A patch that mixes greasy side chains with charged ones poses a double problem: a binder must cover the hydrocarbon while leaving each charge a partner or access to water. Bacterial succinate-semialdehyde dehydrogenase [NADP+], from Pseudomonadota, offers such a patch, and the binder here is a nanobody. All structures and binding outcomes below are computed predictions, and none comes from an assay.

Target sequence: METVANFIHGECVTGSGQRIQAIFNPATGEQIRQVVMSTAQETERAIAAAQQAFAAWSRQSPLKRARVLFRFKALLEQNMDSLARLVSEEHGKVYSDAVGELTRGLEVVEFACGIPHLQKGEHSANVGTGVDSHSLMQPLGVCAGVTPFNFPAMVPMWMFPIALATGNTFVLKPSEKDPSLPLALAKLLKEAGLPDGVFNVVQGDKEAVDVLLTDPRVQAVSFVGSTPIAEYIYQTASAHGKRCQALAGRKTTAF

Starting nanobody: QVQLVESGGGLVQAGDSLTLSCAASGRTFSLNAMGWFRQHPGKEREFVASINWTGDSTYYADSVKGRFTISRDDVKNMVYLQMNSLKPEDTAVYYCAASDNIFAGRISELKNYWGQGTQVTVSS

Numbering is sequential along each chain and follows no antibody scheme. At the start, the nanobody's L31 (CDR1) and W53 (CDR2) lie against the target helix bearing A184 and K187. In CDR3, I102 and F103 both reach target L86.

The first candidate carries I102F, and its predicted affinity is essentially unchanged. Phenylalanine rests on target S82 and L86 just as isoleucine does, so the larger side chain finds no new partner. The starting design stays.

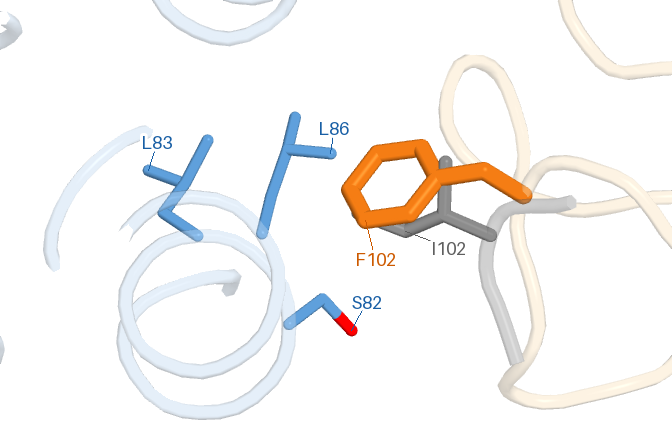
I102F beside target S82, L83 and L86, with the old side chain gray, the new one orange and the target's residues blue. In every panel, a dashed line is a polar contact in that particular model; only those that persist from model to model count as bonds in the text.

With W53F and I102F together, predicted affinity increases. F53 keeps tryptophan's packing against target L183, A184 and K187 and its backbone hydrogen bond to K187, while F102 still meets S82 and L86. Target E2 trades binder N52 for contact with Y59 and backbone hydrogen bonds with A104 and G105, and binder L31 leaves target L83. Since I102F alone makes no difference, the smaller ring at 53 probably matters, alone or with F102. Both edits enter the best design so far.

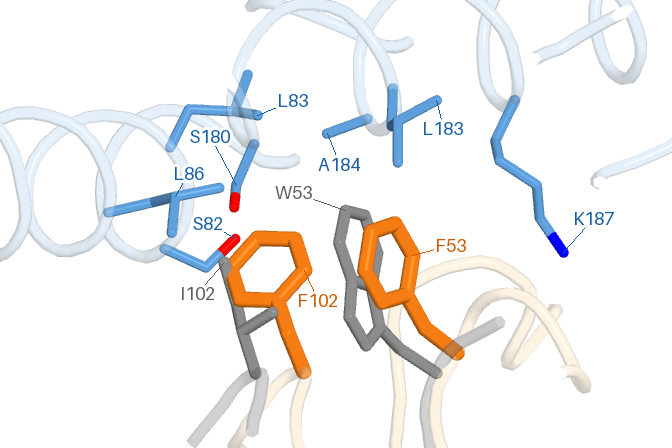
W53F and I102F with target S82, L86, L183, A184 and K187.

F103Y is predicted to be harmless, but brings no gain and is not kept. The ring stays against target E2 and R33, adding a hydrogen bond to S180 and giving up L86, changes that may cancel.

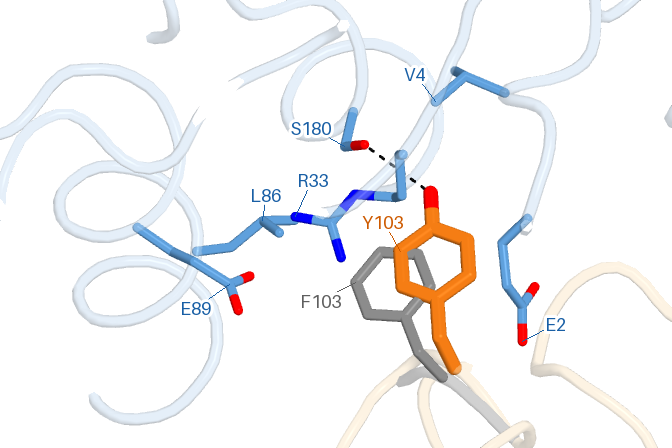
F103Y among target E2, R33, L86 and S180.

The next candidate pairs L31T with D56E, and predicted affinity decreases sharply. Binder L31 had nestled against target N79, A184 and L188, whereas D56 only grazed T3, A5 and T14. The candidate cannot be placed reliably on the target. Short, polar threonine may cover leucine's spot poorly, though D56E could share the blame.

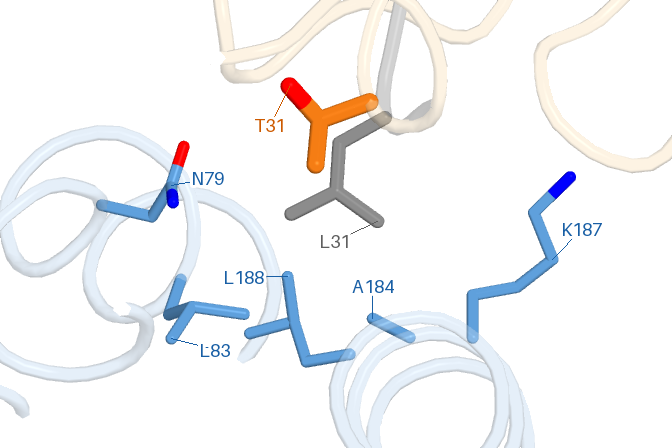
L31T laid onto the earlier design's pose, near target N79, A184 and L188.

Combining S30V with F103Y is predicted to be helpful. Serine's hydrogen bonds with target K187 and E191 give way to valine packing against E191, and Y103 again bonds to target S180. Binder F102 gains target L83, and binder R72 no longer sits near the like charge of target K187. F103Y alone changes little, which points to valine or to the combination. This becomes the best design so far.

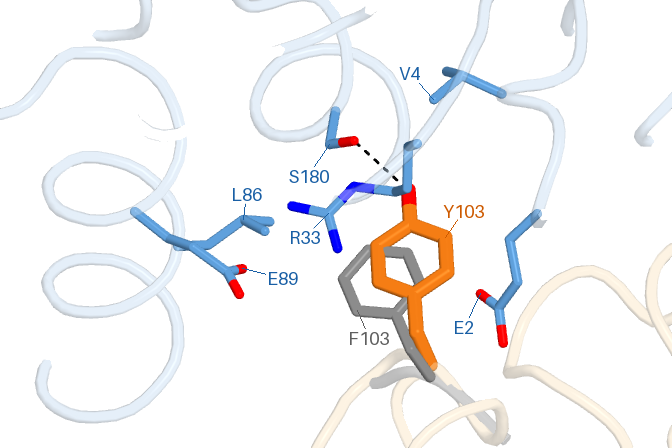
F103Y with target E2, R33, E89 and S180.

L31F with A104L is predicted to be very harmful, and no trustworthy pose emerges. A rigid ring may not fit where L31 meets target N79, A184 and L188. Binder A104 bonds to target E2 through its backbone, which a bulkier side chain could displace. Either edit might be responsible.

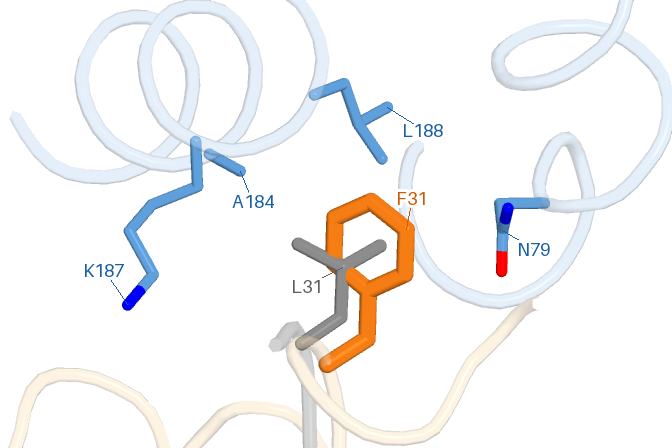
L31F laid onto the earlier design's pose, beside target N79, A184, K187 and L188.

For N52R plus S57H, predicted affinity decreases steeply. Both original residues only brush the start of the target chain, N52 at E2 and S57 at E2 and T3. Arginine looks like a natural partner for glutamate, but the model settles on no binding arrangement. Two larger side chains may simply lack room.

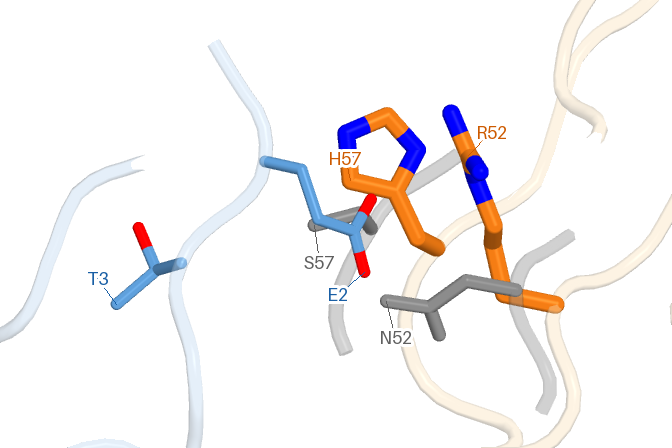
N52R and S57H near target E2 and T3.

Y59L and Y103K together bring a large decrease in predicted affinity, again without a dependable pose. Binder Y59 had hydrogen bonded to target E2, and Y103 to S180, with both rings lying against E2. Neither replacement offers a flat ring tipped with a hydroxyl, a plausible cost that cannot be divided between them.

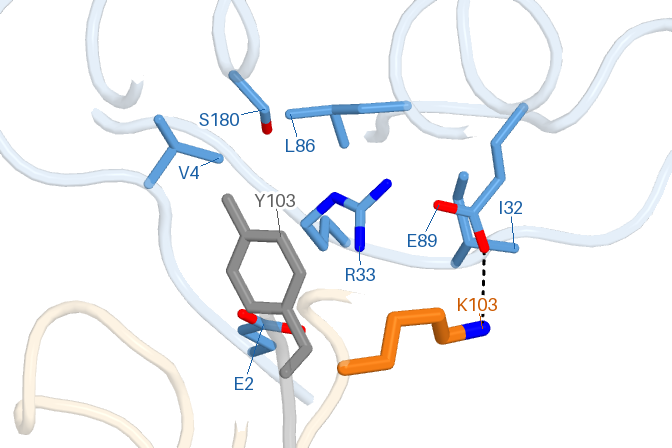
Y103K among target E2, R33, E89 and S180.

The single edit V30Y is predicted to be strongly harmful. Tyrosine keeps valine's contact with target E191, reaches L188 and restores a backbone hydrogen bond to K187. These added contacts do not explain the loss. Since valine and serine are both tolerated, the position may have a size limit.

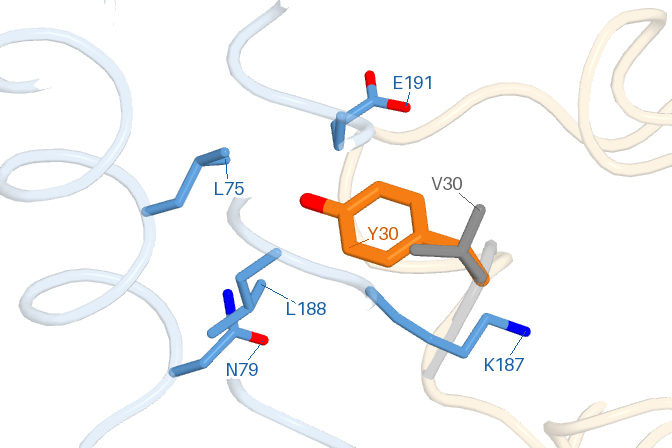
V30Y beside target K187, L188 and E191.

When S57K is joined by Y103R, predicted affinity decreases greatly. Binder S57 had scarcely reached target E2 and T3, while Y103 had engaged E2, R33 and S180. The new side chains cannot be located with confidence. Although target E2 is acidic, R33 is basic and might repel an arginine at 103.

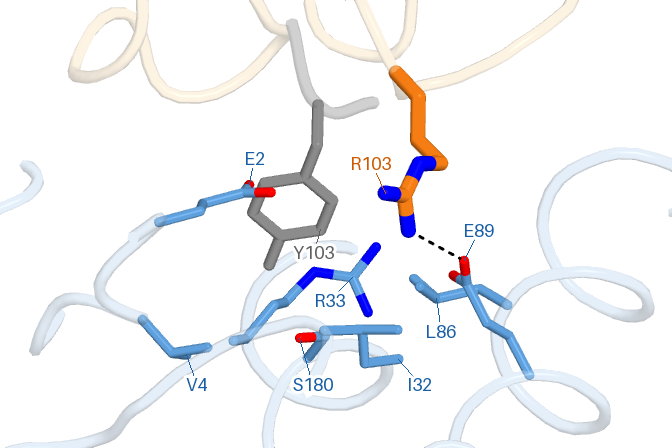
Y103R with target E2, R33, E89 and S180.

D56S increases predicted affinity and joins the best design so far. By this stage the aspartate makes a hydrogen bond to target T14, whereas serine has no lasting partner, so local contacts do not account for the gain. Shedding a charge may ease the approach to the target. Binder Y103 also lacks steady contacts in this design, suggesting that the modelled binding arrangement has changed more widely.

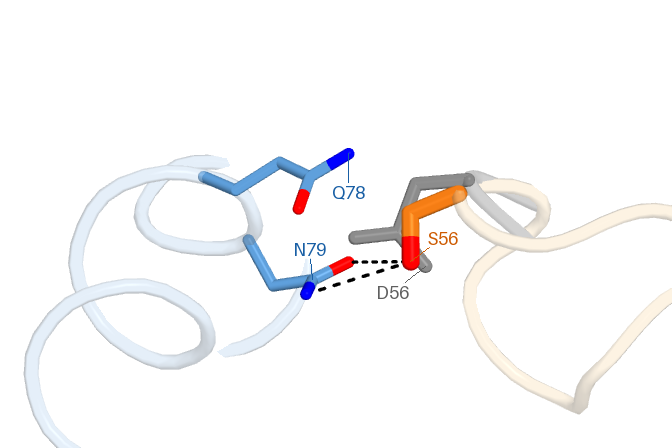
D56S with the old binder laid onto the new pose, near target Q78 and N79.

The pair F29E and S56Q is predicted to be highly harmful and yields no credible pose. Neither original residue holds on to the target, so lost contacts are no explanation. A phenylalanine at this point in CDR1 often supports the loop from within, and a charge could disturb that, but its effect is not separated from that of S56Q.

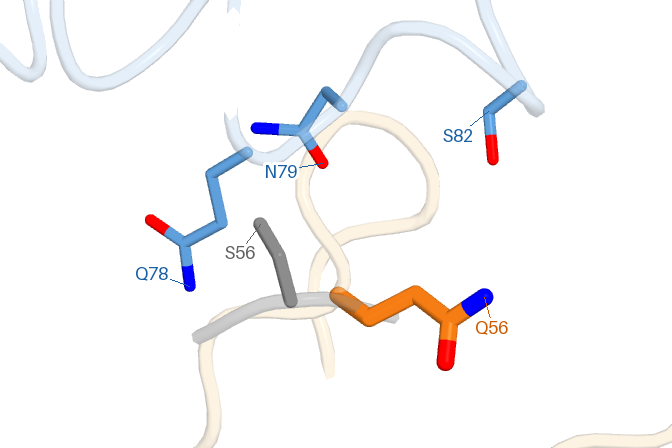
S56Q laid onto the earlier design's pose, near target Q78, N79 and S82.

With Y103F and E109L, predicted affinity decreases by a wide margin. F103 touches target E2, R33 and L86 where tyrosine had no stable contact, and binder position 109 has no steady partner in either form. The contacts leave this result unexplained, and neither edit can be singled out.

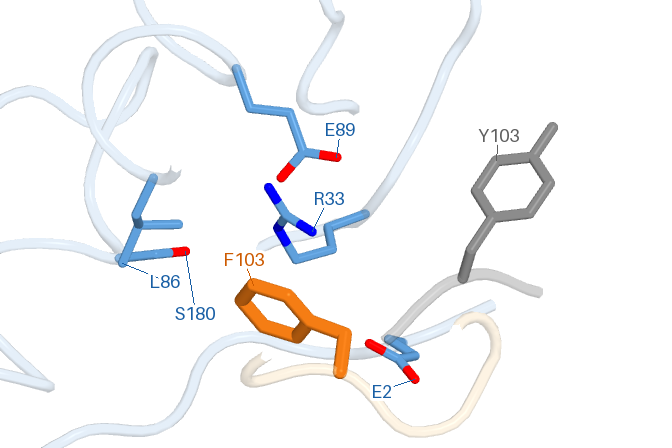
Y103F with the old binder laid onto the new pose, among target E2, R33 and L86.

I107M leaves predicted affinity about level and is not adopted. Neither side chain makes sustained contact with the target, which fits an uneventful exchange of similar hydrophobic residues.

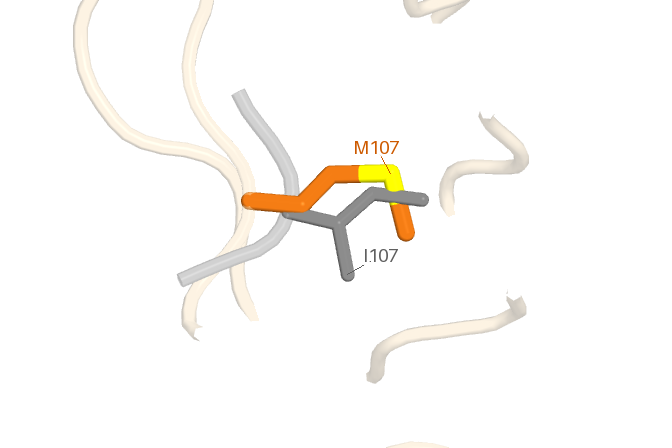
I107M, with no target residue close enough to be drawn.

F53Y with E109D is predicted to be harmful. The pose shifts: Y53 leans on target K187 and makes a backbone hydrogen bond to it but loses A184, while binder Y103 gains a hydrogen bond to target R33. The added hydroxyl may suit the nonpolar surface of A184 poorly. D109, like the glutamate before it, has no steady target contact, though it could act indirectly.

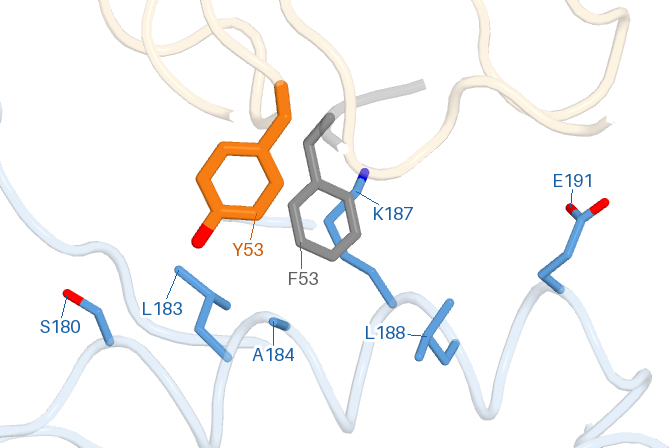
F53Y beside target L183, A184 and K187.

The best design overall carries S30V, W53F, D56S, I102F and F103Y, and its predicted affinity is far higher than at the start. Its modelled interface is only moderately confident, and the contact that persists is binder F53 against target A184 and K187.

Final nanobody: QVQLVESGGGLVQAGDSLTLSCAASGRTFVLNAMGWFRQHPGKEREFVASINFTGSSTYYADSVKGRFTISRDDVKNMVYLQMNSLKPEDTAVYYCAASDNFYAGRISELKNYWGQGTQVTVSS

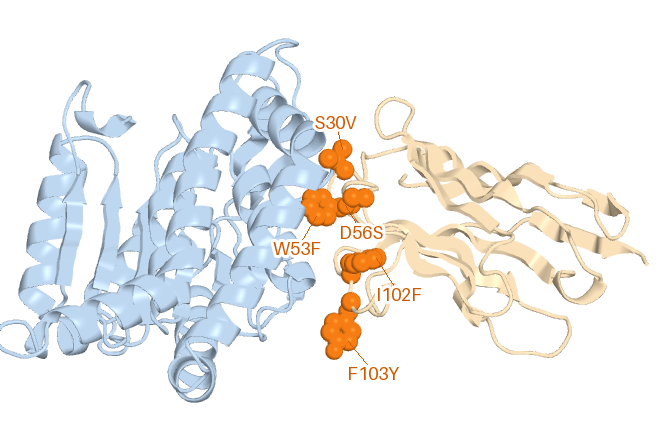
The final complex, with the target pale blue, the binder pale orange and the side chains that differ from the start as orange spheres.

For this target, the predictions favor a compact, nonpolar aromatic ring at binder position 53, set against the helix at target A184 and K187. Around it they favor a modest side chain such as valine at 30 and a small, neutral one at 56. Leucine at 31 and tyrosine at 59 and 103 are worth keeping, although the losses there come from paired edits and their contacts do not persist in the final model. Position 102 accepts either isoleucine or phenylalanine.

The predictions argue against a bulky ring at 30 and, less certainly, against a hydroxyl on the ring at 53, a charge at 29, or long basic side chains at 52, 57 and 103. Extra contacts alone are a poor guide here, since predicted affinity can fall as they appear and rise as a hydrogen bond is lost.